# Side-chain substitutions in a minibinder against a phage tail assembly protein

This site on a phage tail assembly protein poses a problem of mixed chemistry: a binder must cover aromatic and aliphatic side chains while accommodating the charges and loops around them. All structures and binding effects described here were computed rather than measured, and may be mistaken.

Target sequence: MALLNKDAILKADDMVFEDIPVPEWGGDIRLKTMTGTQRDAFEDKSMDQRGKDPKMNLTNFRARLLALCIVNEDGRRVFSDGEITLLGQKSANVLERLFNKAREMNGMDDKDVEELTKGFSDVPKEVSTSD

Starting design: DDDDDDDDDDDDDEDADRRRRRRLMKRLERIIERLMKKLREIRRKLKELGDDEDAKKERMELKKEYMRLQRMVYKVMFLLAWLSIV

Modelled complex:
């Protein structure tokens, strides 16, 4: 089993696609998993760093994920970042259904989150001060 | 402390999954609360030190820990949102 070089890594097709029927819209939607860059950007844009305490910005959270994941036959995004608000105007029930599927496809299900939280189960030791 | 009173019902996978998710969400919330308390404690200590030149090293170390904990809070908050929004 040989180690991968850069060309082999970049050529490997590691994206997952799935077509989802959406009768409310009269057709199928194709969902694609996020790239690592898209996932990092999605997380970063969910942070609200105004003020002293950490807060989340969850505005259009479902539509923001779906705009990254909905693609056409060529695998290119159908909705741009500037069009997230338009997508967010669609039926909440449909957005929820598509969001849950996109979340499942992108991993981080309940078991994955549970494993990640084991590292946070204890609050870190008391902050050390030299008083 | 963990006060989750969920009795495991392995015979119904959907109900067991929902109970597991609820326990996980509560755990994430408790982690966030504890981390936020630590962040506020560090802010208080930094305010007490002020701009004293004799405390430069202690201020720098506290700021480093603040940034580390802040990143942890954001990560845990994101996980909670990811898990809880449907």

The 86-residue binder had an acidic leader and two helices. Helix 1 ran along target D110, T117 and F120 and reached the loop around P54. Helix 2 placed binder F78, W82 and I85 against a hydrophobic patch that included target F42, F61 and F99. Substitutions always refer to the binder.

## Trial 1: Y74→K and A81→Q

With Y74→K and A81→Q, the binder was predicted to bind the target far less readily than the starting design. In helix 2, Y74 had rested on target M47, Q49 and P54 and hydrogen-bonded to the D48 backbone, while A81 lay against target L58. The variant could not be placed reliably, so its contacts were unknown. Glutamine may have been too large or polar beside L58, but the substitutions were not separated.

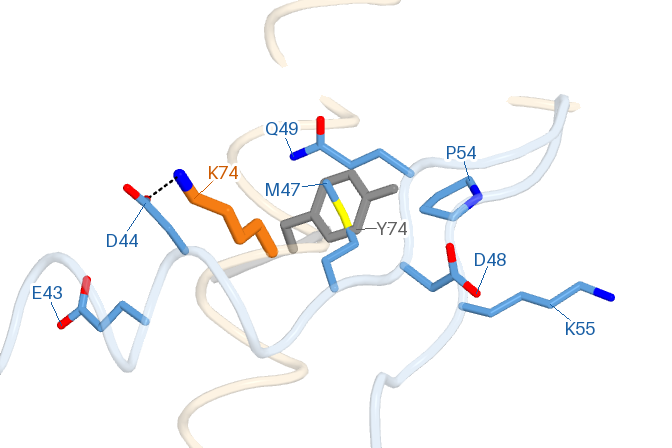
Y74→K near target M47, D48, Q49 and P54, with the old side chain in gray, the new one in orange and target residues in blue. Throughout, dashed lines are the polar contacts of just the one model drawn; a bond that most other predictions lack is treated as absent in the text.

## Trial 2: R21→K and K38→I

In the calculations, R21→K with K38→I appeared neutral for binding. In helix 1, K21 lost the arginine's salt bridge to target D110 and lay near the like-charged target R103. I38 settled against target K125, E126 and V127, which lysine had only grazed. These effects may have cancelled, and the starting design remained the running best.

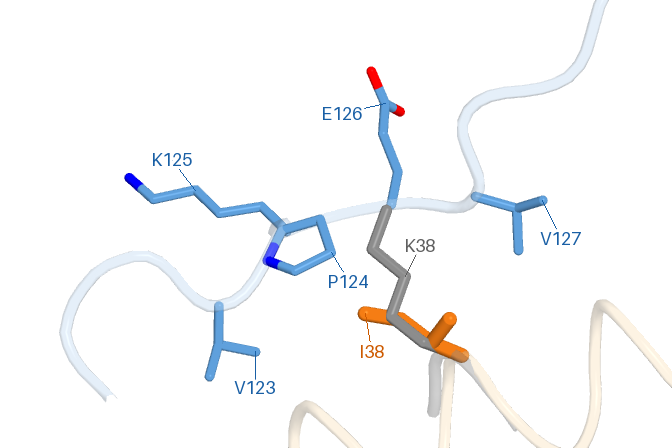
K38→I beside target residues V123 to V127.

## Trial 3: R27→Y and I31→F

The R27→Y, I31→F variant was predicted to be a much weaker binder than the running best. In helix 1, Y27 leaned on target T117, which arginine had scarcely reached, and F31 met target L116 where isoleucine had met F120. The binder shifted, losing the R21 salt bridge to target D110 and the contacts of L24 with target V113 and V76 with target F120. The added aromatic bulk probably fitted poorly against this target helix.

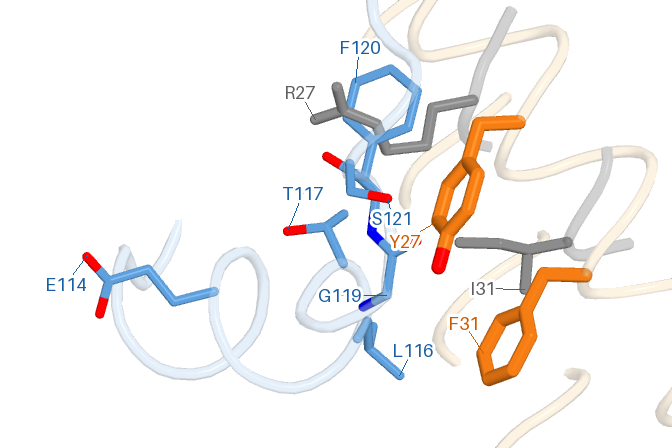
R27→Y and I31→F near target L116, T117 and F120.

## Trial 4: Y74→H and I85→F

The predicted binding outcome for Y74→H with I85→F was a gain, making this the running best. H74 kept target M47 and P54 but gave up Q49 and the D48 hydrogen bond. F85, at the end of helix 2, contacted target L58, F61, R62 and F99 as isoleucine had, while its backbone hydrogen bond moved from target R103 to R62. Binder A81 also gained target F61. A phenyl ring plausibly filled this aromatic pocket better, although its contribution was not isolated.

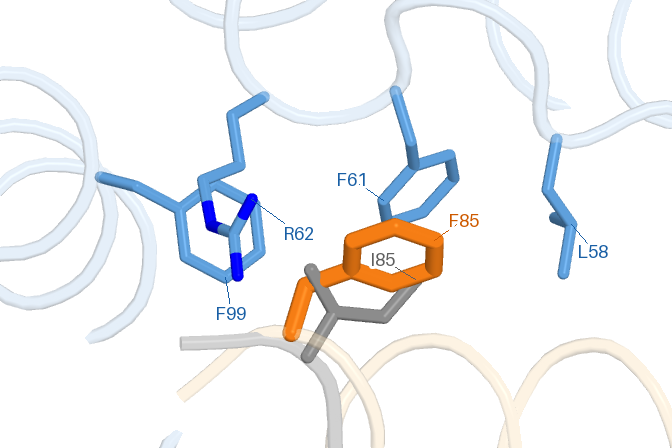
I85→F among target L58, F61, R62 and F99.

## Trial 5: F85→M and V86→R

In the F85→M, V86→R variant, the modeled interaction was weakened relative to the running best. M85 retained target F61 and F99 but lost L58 and R62. The terminal R86, replacing a loosely engaged valine, bridged to target D110 and hydrogen-bonded to R62 through its backbone, but approached the positive target R103. The new polar contacts apparently failed to offset that repulsion or the poorer packing.

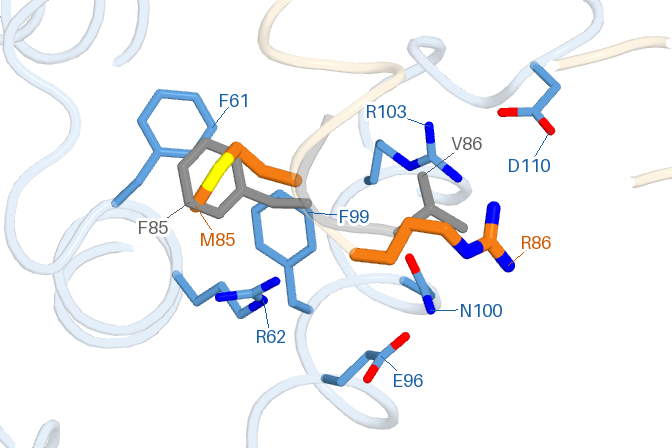
F85→M and V86→R near target F61, R62, F99, R103 and D110.

## Trial 6: F78→W and F85→L

The calculations suggested that F78→W with F85→L greatly loosened binding versus the running best. In helix 2, F78 had been enclosed by target F42, E43, S46, M47, M56 and F61, and F85 had occupied the neighboring pocket. No dependable complex emerged. Tryptophan may have overfilled the first site, or leucine underfilled the second.

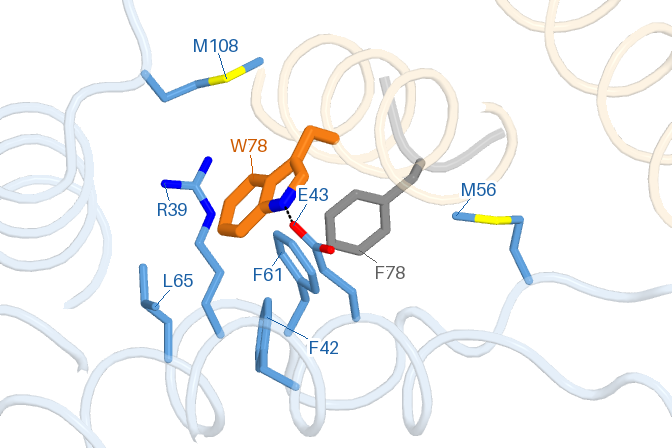
F78→W near target F42, E43, M56 and F61.

## Trial 7: I42→V and V86→A

Carrying I42→V and V86→A, the binder was expected to bind more readily, and it became the running best. Neither isoleucine nor valine at helix 1 position 42 held a consistent target contact in this comparison. A86, like valine, only brushed the region around target F99, N100 and R103. The contacts did not explain the gain.

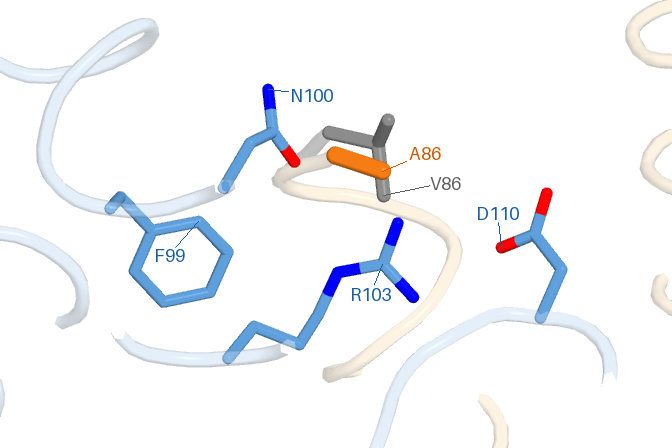
V86→A near target F99, N100, R103 and D110.

## Trial 8: K38→V, Q70→K and W82→L

By prediction, K38→V, Q70→K and W82→L together boosted binding, and all were carried into the running best. V38 lay against target K125, E126 and V127, and K70 in helix 2 against target P54, where their predecessors had made only glancing contact. L82 kept target M108 but exchanged the tryptophan's F42, L65, F99 and R103 for F61 and V113. Leucine may have sat more comfortably between F78 and F85, though no substitution could be credited alone.

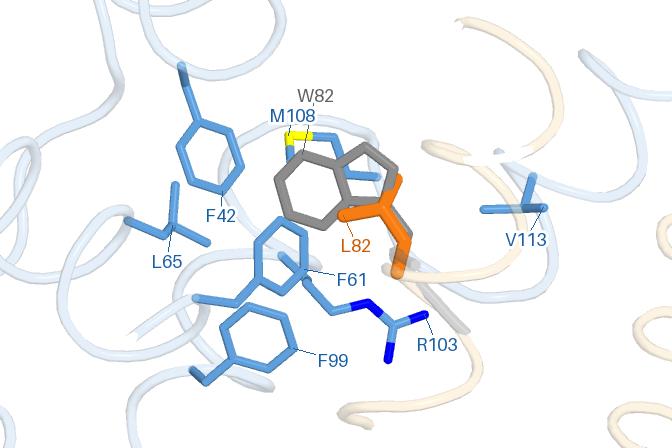
W82→L among target F42, F61, F99, M108 and V113.

## Trial 9: R34→Q and E41→R

Built from the running best, the R34→Q, E41→R variant was computed to be neither a stronger nor a weaker binder, and was not kept. In helix 1, Q34 largely withdrew from target V123, while R41 traded packing on target V127 for a hydrogen bond to the K125 backbone. This edge of the interface seemed tolerant of polar exchanges.

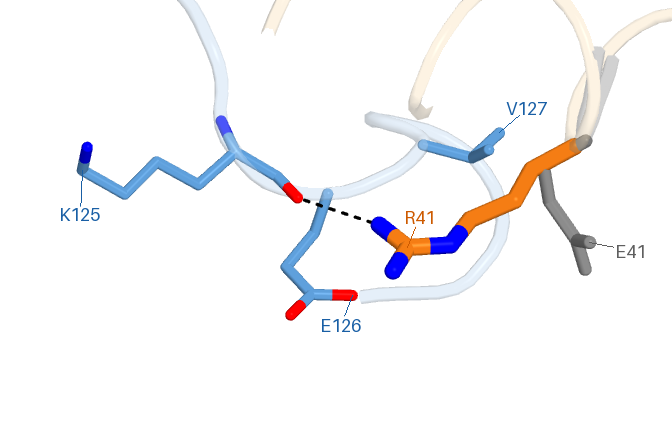
E41→R beside target K125, E126 and V127.

## Trial 10: L39→W, L82→V and F85→K

Against the running best, the predicted outcome for L39→W, L82→V and F85→K was a loss. W39 in helix 1 spread from target P54 onto K52 and D53, while binder Y66, K70 and H74 each lost a contact with that loop. V82 exchanged target V113 for R103. K85 kept the phenylalanine's neighbors but brought a positive charge beside target R62. Either crowding at the loop or charge in the hydrophobic pocket could have been responsible.

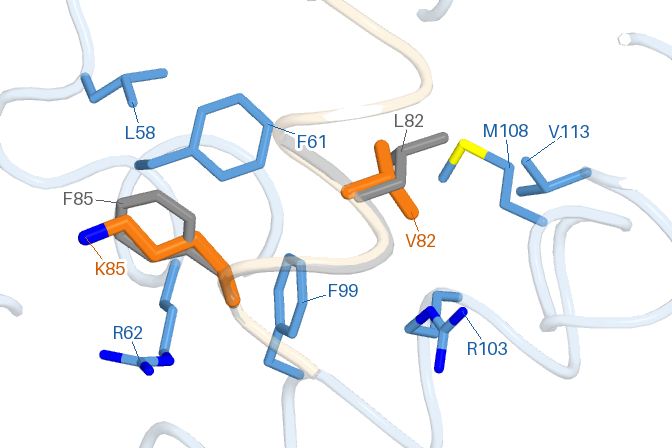
F85→K and L82→V near target F61, R62, F99 and M108.

## Trial 11: L28→I, L35→I and L83→K

With L28→I, L35→I and L83→K, the computed interaction was weaker than in the running best. The helix 1 isoleucines retained the leucines' contacts with target T117 and V123, respectively. K83 in helix 2 formed a salt bridge with target D110 but lost V113, as did binder L79. The bridge probably compensated poorly for lost nonpolar contact.

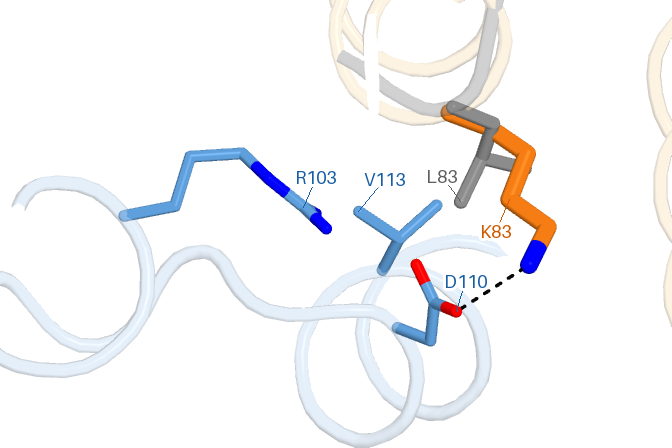
L83→K near target R103, D110 and V113.

## Trial 12: R43→Y, M67→A and V76→L

The modeled complex suggested that R43→Y, M67→A and V76→L left binding about unchanged, and the running best stood. Y43 in helix 1 stayed against target K52 but lost the salt bridge to D53, which therefore seemed dispensable here. In helix 2, position 67 had no stable target contact with either residue. L76 kept target F120, although binder I31 and L79 lost it.

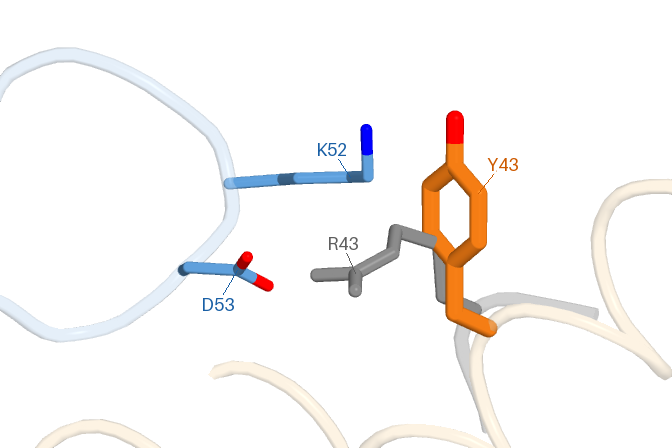
R43→Y beside target K52 and D53.

## Trial 13: L28→I and R40→H

Bearing L28→I and R40→H, the binder was predicted to bind as before, so neither was retained. I28 again contacted target T117, and H40 in helix 1 hydrogen-bonded to target D53, where arginine had lacked a lasting contact. This made L28→I a less likely cause of the loss in trial 11.

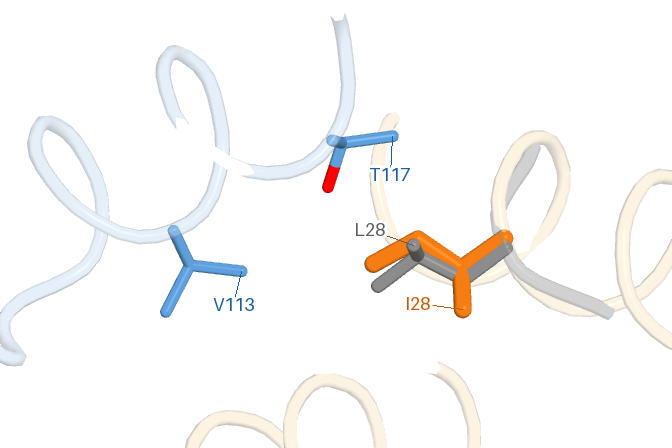
L28→I near target V113 and T117.

## Trial 14: V38→R, R43→H and A81→I

In the prediction, V38→R, R43→H and A81→I severely compromised binding relative to the running best. R38 lost the valine's contacts with target K125 to V127, and H43 lost the D53 salt bridge and scarcely reached target K52. I81 added target M56 to L58 and F61, but binder F78 lost M56, and K70 and H74 lost loop contacts. Together with trial 1, this suggested little room at position 81, although neither trial changed it alone.

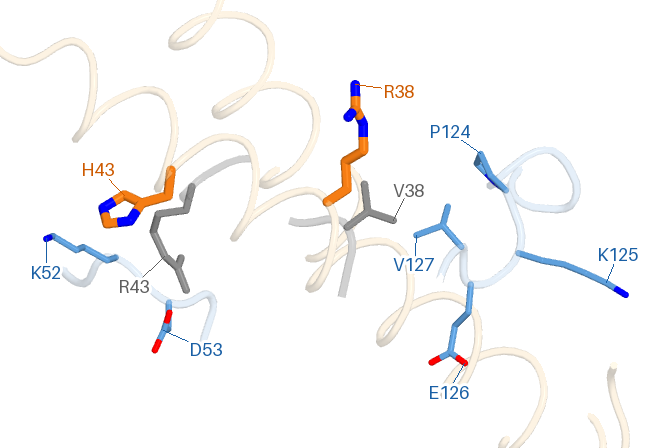
V38→R and R43→H near target K52, D53 and P124 to V127.

## Trial 15: D7→P, R34→Q and H74→E

The D7→P, R34→Q, H74→E variant was computed to bind about as well as the running best, which remained in place. Position 7, in the leader, had no persistent target contact before or after, and Q34 kept target V123. E74 retained target M47 but lost P54 and the histidine's hydrogen bond to the K55 backbone. A ring at position 74 thus appeared unnecessary.

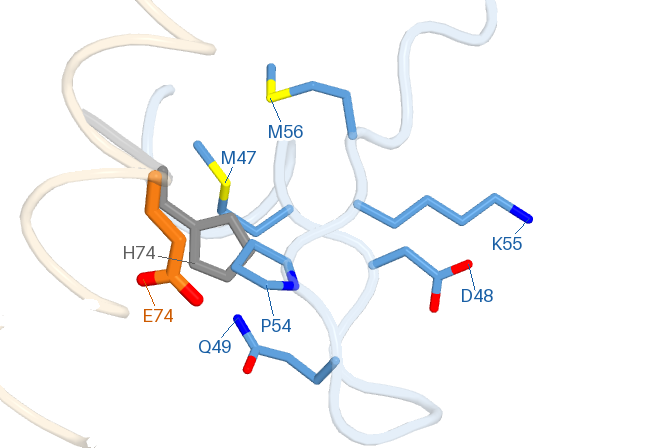
H74→E near target M47, P54 and K55.

## Trial 16: E61→R and E65→Q

The predicted outcome for E61→R with E65→Q was a wash against the running best. In helix 2, where the glutamates had made little or no contact, R61 hydrogen-bonded to the target S128 backbone and met T129 and S130, while Q65 rested on S128. Contacts with this possibly mobile tail seemed to add little.

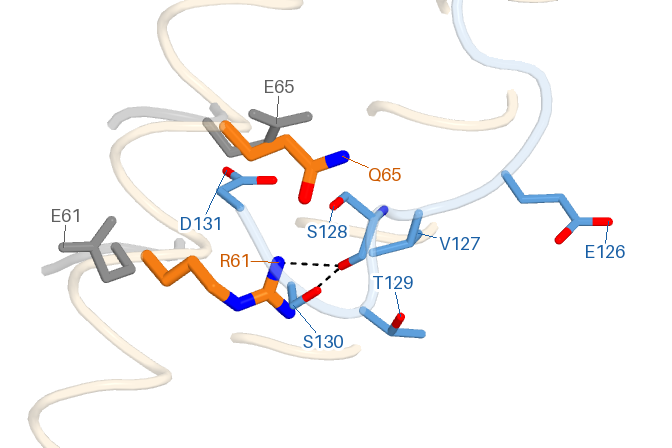
E61→R and E65→Q beside target E126 to D131.

## The best design and what the target wants

The best design came from trial 8 and carried K38→V, I42→V, Q70→K, Y74→H, W82→L, I85→F and V86→A. It was predicted, with a confidently modeled interface, to bind far better than the starting design.

Final design: DDDDDDDDDDDDDEDADRRRRRRLMKRLERIIERLMKVLREVRRKLKELGDDEDAKKERMELKKEYMRLKRMVHKVMFLLALLSFA

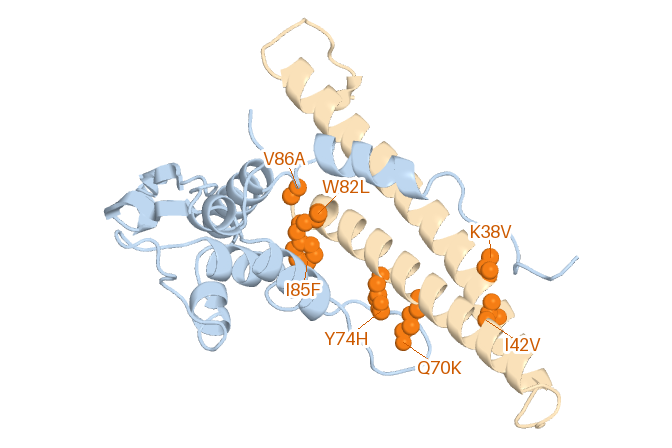
The final complex, with the target in pale blue, the binder in pale orange and side chains that differ from the start as orange spheres.

The predictions favored a closely fitted nonpolar face on helix 2, although every trial combined substitutions, so single-position preferences remained inferences. That face had phenylalanine at 78 against target F42, M56 and F61, phenylalanine at 85 against L58, F61 and F99, a small alanine at 81, and leucines at 79, 82 and 83 around target V113. Aliphatic residues at binder 31 and 76 covered target F120, L39 and M77 met target P54, and V38 lay along the target's tail. Binder positions 34, 41, 61, 65 and 74 tolerated varied polar side chains.

The predictions argued against enlarging binder positions 78 or 81, adding aromatic rings at 27 and 31 together, and placing positive charge at 83, 85 or 86, near target R62 and R103. Overall, they favored preserving hydrophobic fit over adding salt bridges or hydrogen bonds at the rim.